# Mutating a nanobody against ThiS

The target is thiamine biosynthesis protein ThiS from Clostridia.

Target sequence: MEVTIRATGIVRDYFPPGQDRITVRLDRPLTVKEILVEKLGINPDVLMAVLVDGRYRSRDYVLAGGEEITLVPPLGGG

Starting nanobody, with both chains numbered sequentially as shown: EVQLQASGGGLVQAGGSLRLSCAASGSARLSGVAAWYRQSPGKERELVAKSEHGRTTYADSVKGRFTISNDAAKNTVDLQMNSLKPEDTAVYYCNAYVFILRSGVPVLDDVWGQGTQVTVSS

Folding the sequences together gives this model.
Amino acid sequence: MEVTIRATGIVRDYFPPGQDRITVRLDRPLTVKEILVEKLGINPDVLMAVLVDGRYRSRDYVLAGGEEITLVPPLGGG
Amino acid sequence: EVQLQASGGGLVQAGGSLRLSCAASGSARLSGVAAWYRQSPGKERELVAKSEHGRTTYADSVKGRFTISNDAAKNTVDLQMNSLKPEDTAVYYCNAYVFILRSGVPVLDDVWGQGTQVTVSS
Repeated sequence: MEVTIRATGIVRDYFPPGQDRITVRLDRPLTVKEILVEKLGINPDVLMAVLVDGRYRSRDYVLAGGEEITLVPPLGGG
Repeated sequence: EVQLQASGGGLVQAGGSLRLSCAASGSARLSGVAAWYRQSPGKERELVAKSEHGRTTYADSVKGRFTISNDAAKNTVDLQMNSLKPEDTAVYYCNAYVFILRSGVPVLDDVWGQGTQVTVSS
């Protein structure tokens, strides 16, 4: 199973240059928080919000595969 | 399957230094999340050092003596080990998340290197 993660703004700095999306393979259901912390090294508290398939979800939302996650960066000058 | 190449181990006297290096293949790029683990005989594998985009975490037993660093140009994560003690004797393993840069959307994957032996004599 796998999910796609999209990022904009400063969150793109965690992705390869020129890329705004990545694929992450799941060997079991994981929460959004688990993927962010364990696989990407992103502190979930720096995000304004998380979208799963276009809908706001908590960072505790469990992913089962096939979802598209959007990481919404904080607003403002930095 | 993508693997990390670990090197730099060896035999050294107590108080000495070694630098371990862990390289990703040219088809993979280190993401900025990487770690070194070690395993001594009769013990479980333990975390030694972790780097998360420059934020570092160290086991208490190595703080002040070991330094983890990334080198994006060489696509490596290194562990500088200073003031080595016999208790540091172990097989050292690197682990990292890498982006696999094939066609299409990059795939993030968790990969390990083979172990490299570090032996510190009295």

All structures and changes in binding described here are computational predictions, unconfirmed by experiment.

## 1. What do Y97A and F99Y do together?

Both mutations sit in the nanobody's CDR3 loop. Tyr97 rests against the target's helical Glu38 and Lys39, while Phe99 touches target Phe15, Pro16 and Ile22. The modelled interaction stays about as strong, so the starting design remains the baseline.

Ala97 only grazes Lys39. Tyr99 keeps Pro16 and Ile22 and hydrogen bonds to the backbone of target Tyr14. A loss and a gain may cancel, or both mutations may matter little.

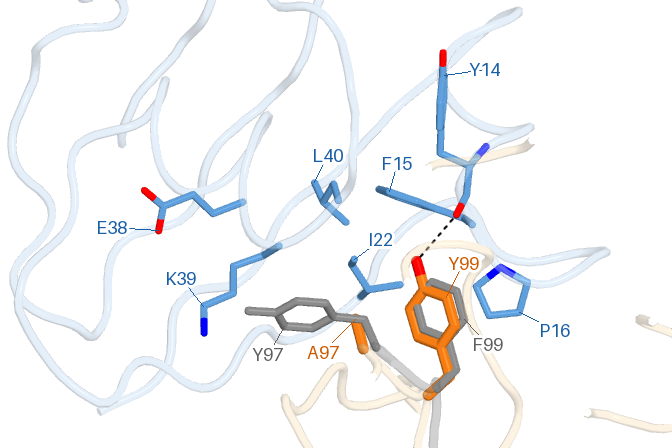
Y97A and F99Y near target Tyr14, Pro16, Ile22 and Lys39, with old side chains in gray, new ones in orange and target residues in blue. Dashes in these pictures mark polar contacts in a single prediction; the description keeps to bonds found in a majority of the models.

## 2. How does P106I change things?

Pro106 in CDR3 lies against target Pro16 and Gln19, and its backbone hydrogen bonds to that of Thr23, in a target strand. With isoleucine here, the design is a far poorer predicted binder and is dropped.

No reliable placement on the target emerges, so contacts cannot explain the result. Proline's rigid ring may help shape the loop in this particular sequence.

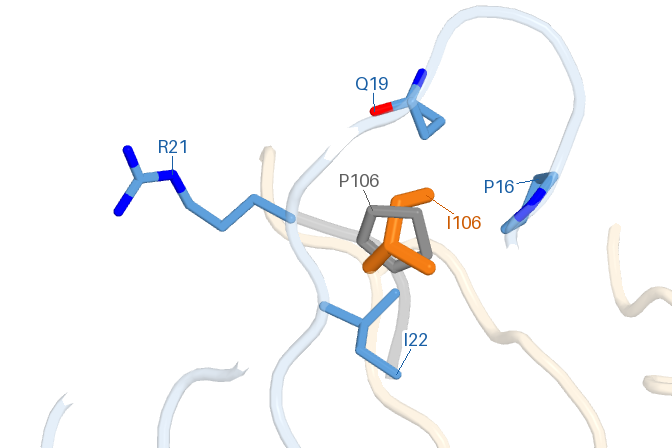
P106I beside target Pro16, Gln19, Arg21 and Ile22.

## 3. What happens with H53R?

His53 in CDR2 touches target Tyr14 and Gly41 and hydrogen bonds to the backbone of target Leu40. The modelled interface improves with arginine, and H53R enters the baseline.

Arg53 keeps those contacts and adds a hydrogen bond to the Tyr14 backbone. Its length and multiple donors probably let it bridge separate stretches of target backbone. Nearby, binder Ser31 gains a bond to the backbone of target Lys39, while binder Arg55 loses its bond to Gly41.

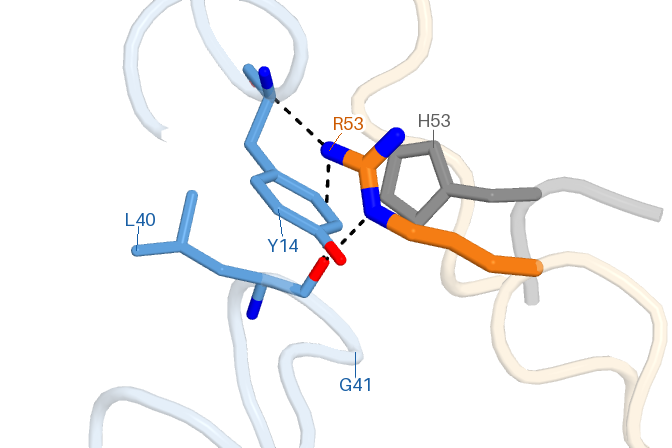
H53R with target Tyr14, Leu40 and Gly41.

## 4. How does the pair V33Y and Y97H fare?

Val33 in CDR1 sits against Lys39 and Leu40 of the target helix, and binder Tyr97 also touches Lys39. This design underperforms the baseline in silico and is set aside.

His97 still reaches Lys39, but Tyr33 finds no stable contact, and binder Arg53 loses its hold on target Tyr14. Tyrosine may be too bulky for valine's spot, though either mutation could be responsible.

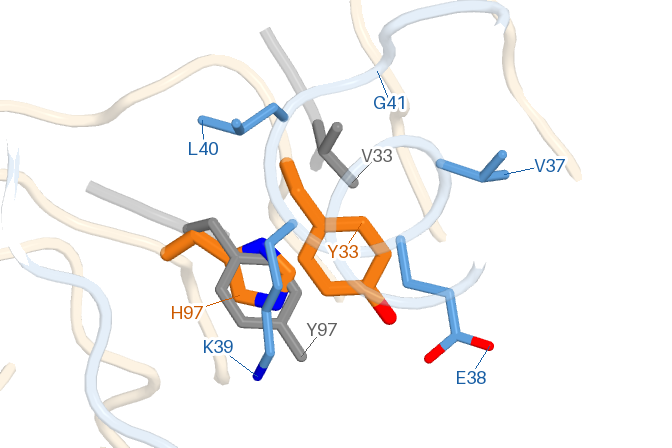
V33Y and Y97H along target residues Val37 to Gly41.

## 5. What is the effect of L108E?

Leu108 in CDR3 nestles among target Val24, Lys39 and Leu40 while pairing its backbone with target Thr23. The modelled interaction gets much weaker, so leucine stays.

The variant has no dependable bound arrangement. A likely reason is that glutamate brings a charge into a largely nonpolar patch between strand and helix, where shedding its water is costly.

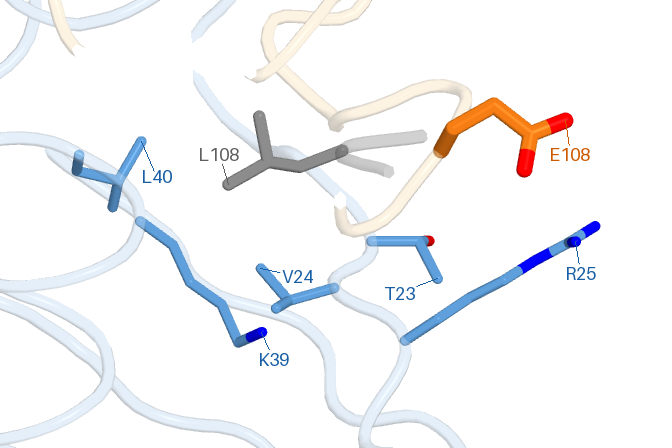
L108E, laid onto the baseline's pose, near target Thr23, Val24, Lys39 and Leu40.

## 6. What follows from R102Y?

Arg102 in CDR3 lies close to target Arg25, another positive charge. Predicted binding is essentially unchanged with tyrosine, and the baseline stands.

Tyr102 removes the pairing of like charges but only brushes Arg25. The repulsion probably costs little, perhaps because water screens it.

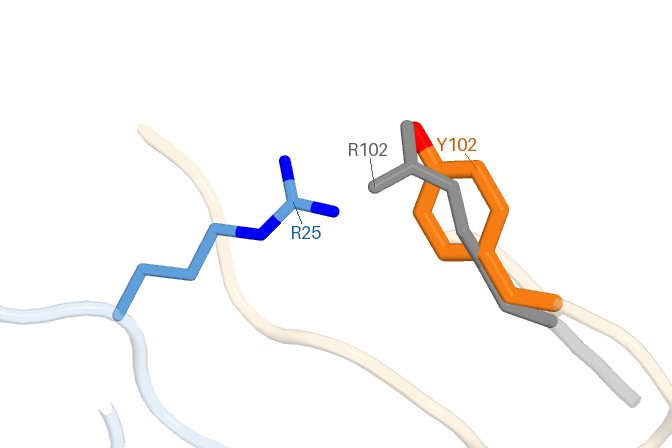
R102Y next to target Arg25.

## 7. How does the interface respond to V107G?

Val107 in CDR3 leans on Thr23 and Arg25 of the target strand. The glycine design performs about as well as the baseline in silico and is not adopted.

Gly107 makes only glancing contact with Thr23, and the loop's contacts shift. Binder Leu101 and Val105 pick up target Pro16 and Arg21 respectively, while binder Pro106 loses target Pro16 and Ile22. These exchanges may offset the missing side chain.

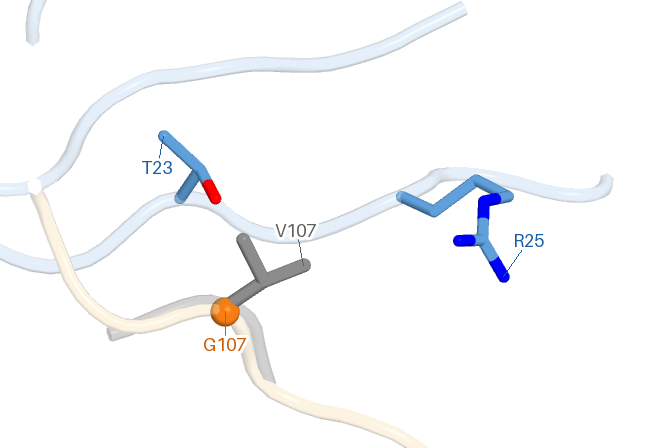
V107G beside target Thr23 and Arg25.

## 8. What does F99K do?

In the baseline, the ring of binder Phe99 meets target Pro16, Ile22 and Leu40. The modelled interface deteriorates sharply with lysine, and the mutation is discarded.

The nanobody no longer settles into a convincing position. Those target side chains are all nonpolar, so a flexible, charged residue is probably a poor substitute for a broad hydrophobic ring.

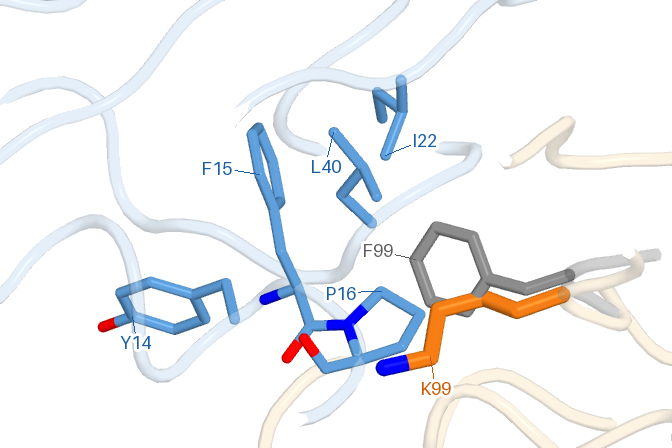
F99K, overlaid on the baseline's pose, among target Pro16, Ile22 and Leu40.

## 9. What if V33Y comes with V105G?

Binder Val33 contacts target Lys39 and Leu40, whereas Val105 in CDR3 hardly reaches target Thr23. Together the mutations give a much poorer predicted binder, and neither is kept.

The bound structure is too uncertain to read. Both designs containing Tyr33 fall behind, which casts suspicion on its bulk, but it is never tested alone, and glycine could also loosen CDR3.

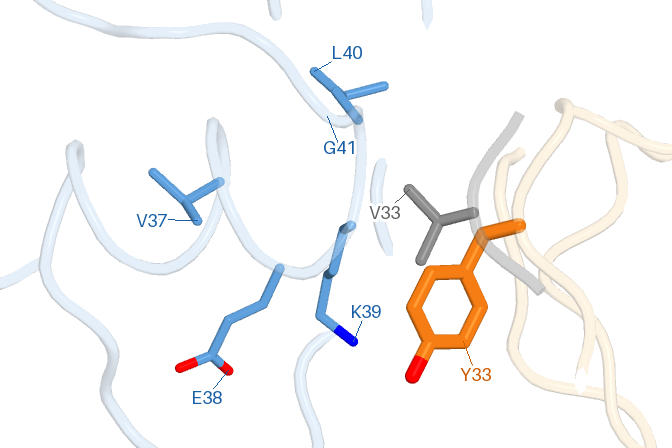
V33Y near target residues Val37 to Gly41.

## 10. Where does R53I lead?

Binder Arg53 hydrogen bonds to the backbones of target Tyr14 and Leu40 and lies against Tyr14 and Gly41. Isoleucine makes the modelled interaction far weaker, so arginine remains.

Ile53 instead touches target Val37, Gly41, Ile42 and Asn43, and binder Val33 comes away from Leu40. A hydrocarbon side chain cannot donate hydrogen bonds, and the new packing apparently does not make up for them.

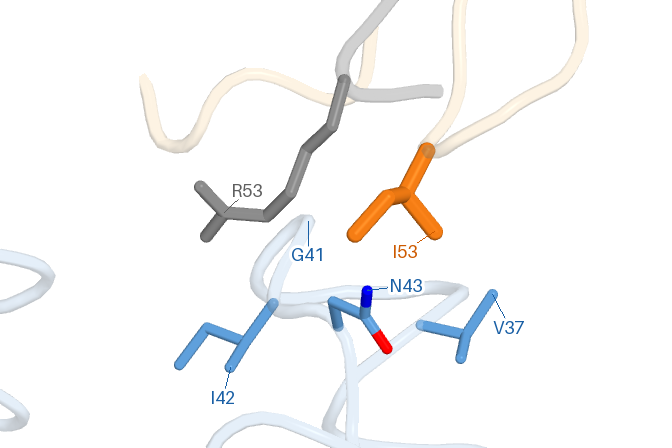
R53I, with the old binder laid onto the new pose, near target Val37, Gly41, Ile42 and Asn43.

## 11. What comes of combining E52H and P106I?

Glu52 in CDR2 skims target Val37 and Gly41. Binder Pro106 contacts target Pro16, Gln19 and Ile22 and pairs with the Thr23 backbone. The combination outperforms the baseline in silico, and both mutations carry forward.

His52 rests on Val37, while Ile106 retains Gln19, Ile22 and the backbone bond. Binder Lys50 gains a salt bridge to target Glu38, plausibly helped by removing the negative charge at position 52. Given how P106I fares alone in design 2, E52H seems the likelier contributor, although that earlier design also lacks Arg53.

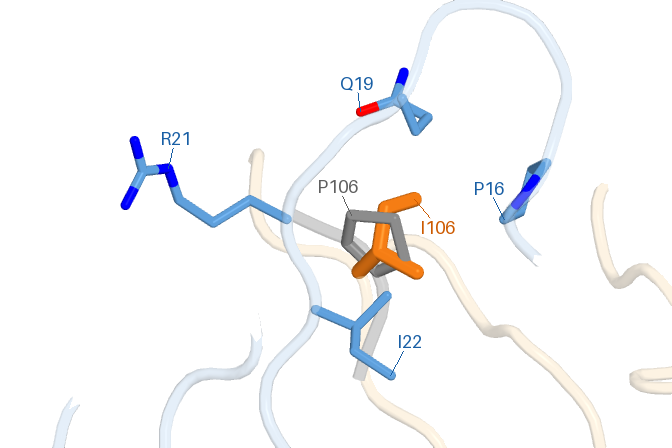
P106I among target Pro16, Gln19, Arg21 and Ile22.

## 12. What does the reversal R53H do here?

Binder Arg53, now next to His52, still bridges the backbones of target Tyr14 and Leu40. With histidine restored, the modelled interface deteriorates greatly, and the baseline keeps arginine.

His53 bonds to Leu40 but not to Tyr14. Binder Ser31 and Val33 also lose target Lys39, and the salt bridge from binder Lys50 disappears. As in design 3, arginine appears to support contacts beyond its own.

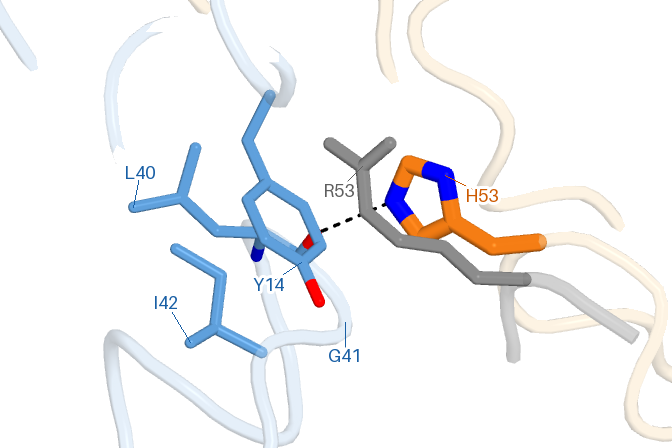
R53H with target Tyr14, Leu40, Gly41 and Ile42.

## 13. How do I106A and L108F act together?

Both binder positions pair with the backbone of target Thr23. Ile106 also touches target Gln19 and Ile22, while Leu108 fits among target Ile22, Val24, Lys39 and Leu40. The design underperforms by a wide margin in silico and is left behind.

No trustworthy pose is found. Alanine may offer too little surface, or phenylalanine may overfill leucine's site, but the two effects cannot be separated.

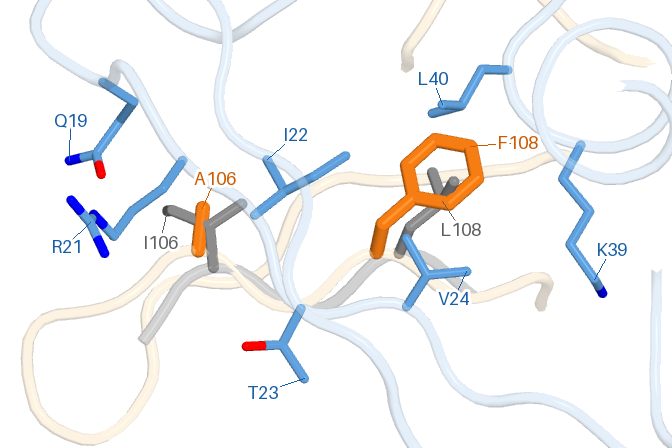
I106A and L108F near target Gln19, Ile22, Thr23, Val24 and Leu40.

## 14. What changes with Y97P?

Binder Tyr97, at the start of CDR3, now both touches and hydrogen bonds to target Lys39. The proline design is a better predicted binder and becomes the baseline.

Pro97 keeps the Lys39 contact without the hydrogen bond. The gains lie elsewhere: binder His52, Ile106 and Val107 now reach target Glu38, Pro16 and Arg25 respectively. A smaller, more rigid residue at the base of the loop may help the nanobody seat itself.

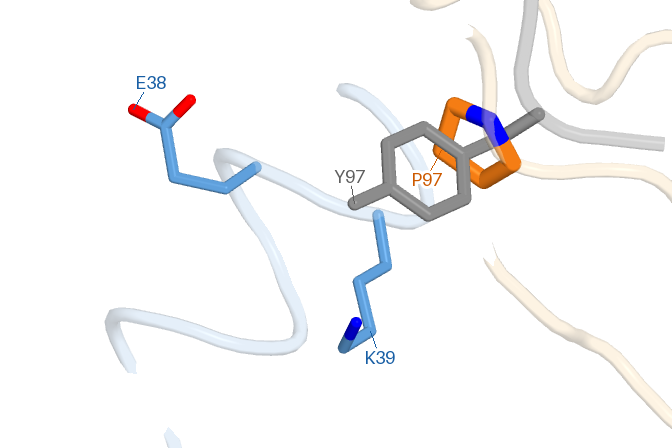
Y97P beside target Glu38 and Lys39.

## 15. What is the result of V107N with L108T?

Binder Val107 rests on target Arg25. Binder Leu108 contacts target Ile22, Val24, Lys39 and Leu40, with backbone bonds to Thr23 and Arg25. The modelled interaction becomes much weaker, and both mutations are rejected.

Asn107 only grazes target Glu2 and Thr23. Thr108 keeps Val24 and the Thr23 bond but loses the rest. Threonine is probably too short and polar to span strand and helix, though Asn107 may share the blame.

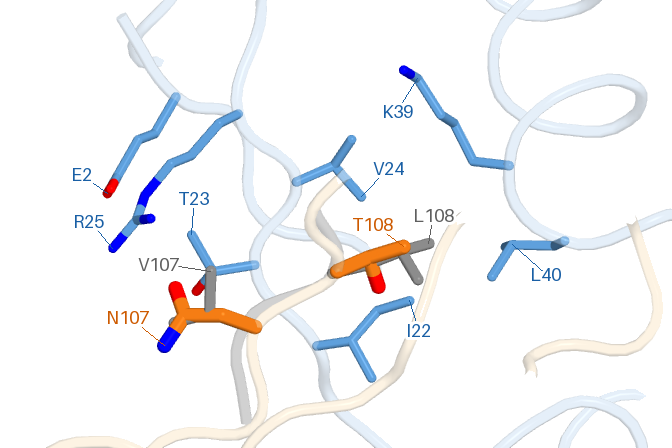
V107N and L108T near target Glu2, Thr23, Val24, Arg25 and Leu40.

## 16. How does F99L compare?

Binder Phe99 still lies against target Pro16, Ile22 and Leu40. Leucine yields a far poorer predicted binder, so phenylalanine is retained.

Leu99 holds Pro16 and Ile22 but misses Leu40, and binder Ile106 loses Pro16. Hydrophobicity alone seems insufficient here, and the reach and flat face of an aromatic ring probably matter. That fits the tolerance of tyrosine in design 1.

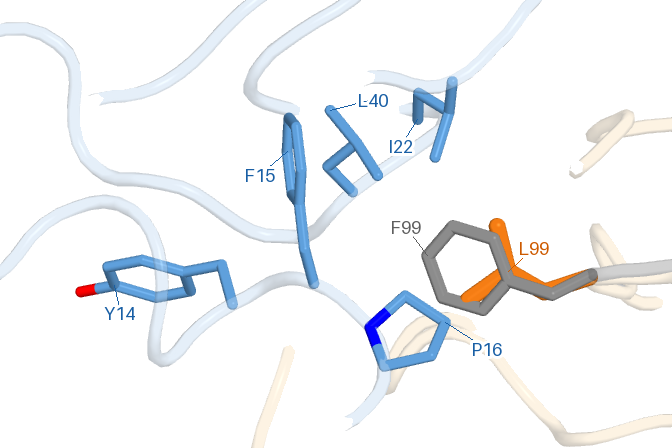
F99L among target Phe15, Pro16, Ile22 and Leu40.

## 17. What happens with S31V?

Ser31 in CDR1 hydrogen bonds to the backbone of target Lys39. The modelled interface deteriorates with valine, and serine stays.

Val31 touches target Leu40, but the hydrogen bond is gone. Binder Val33 loses target Glu38 and Leu40, and binder His52 also loses Glu38. A small hydroxyl group likely suits the end of this helix better than a branched hydrocarbon.

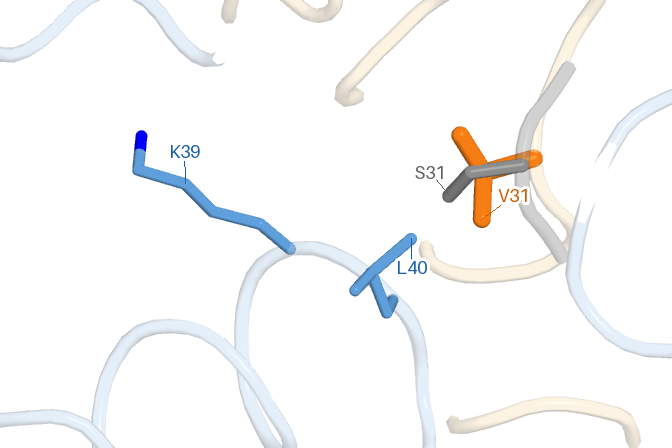
S31V next to target Lys39 and Leu40.

## 18. What does the reversal I106P do?

Binder Ile106 contacts target Pro16, Gln19 and Ile22 and pairs with the Thr23 backbone. Predicted binding holds roughly level with proline, so the baseline keeps isoleucine.

Pro106 makes the same contacts, and binder Leu101 and Val105 add some packing nearby. Either residue appears to serve in this background, which strengthens the inference that E52H drives the gain in design 11. The contacts still leave the large drop in design 2 unexplained.

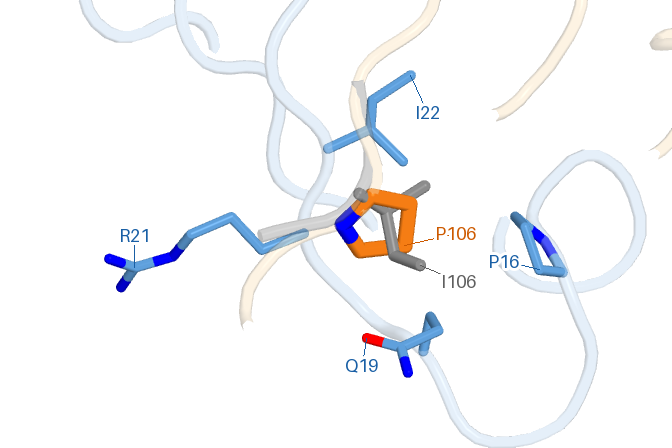
I106P beside target Pro16, Gln19, Arg21 and Ile22.

## What does ThiS want from a binder?

The best design overall is design 14, which carries E52H, H53R, Y97P and P106I. It is a far better predicted binder than the start, and its interface is modelled with confidence.

Final sequence: EVQLQASGGGLVQAGGSLRLSCAASGSARLSGVAAWYRQSPGKERELVAKSHRGRTTYADSVKGRFTISNDAAKNTVDLQMNSLKPEDTAVYYCNAPVFILRSGVIVLDDVWGQGTQVTVSS

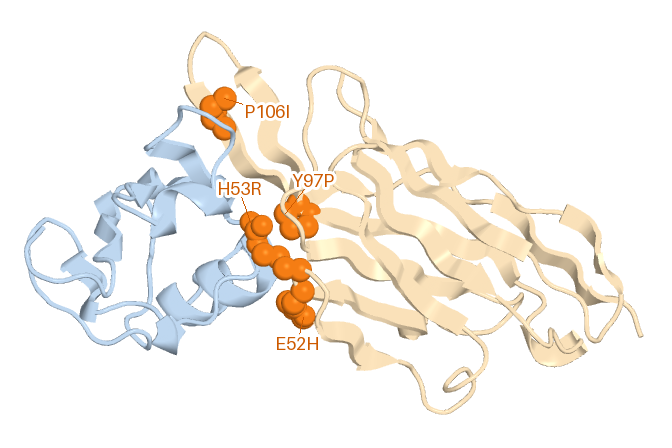
The whole final complex, with the target in pale blue, the binder in pale orange and the side chains that differ from the start as orange spheres.

The predictions favor a hydrophobic center supplied by CDR3. An aromatic ring at binder position 99 covers target Pro16, Ile22 and Leu40, and leucine at 108 spans the target's strand and helix. The backbones of binder residues 106 and 108 pair with that strand, and either isoleucine or proline suits 106 in the final background.

Around this center, they favor hydrogen bond donors facing the target backbone: binder Arg53 for Tyr14 and Leu40, and binder Ser31 for Lys39. Proline is preferred over tyrosine at binder position 97, and histidine probably over glutamate at 52. Salt bridges join binder Lys50, Asp109 and Asp110 to target Glu38, Arg25 and Lys39 respectively, although no mutation tests them directly. Binder positions 102 and 107 look more forgiving.

The predictions argue against lysine or leucine at binder position 99, glutamate at 108, histidine at 53, and nonpolar replacements for the donors at 31 and 53. Tyrosine at 33 and phenylalanine or threonine at 108 also look unfavorable, with less certainty because they appear only alongside other mutations.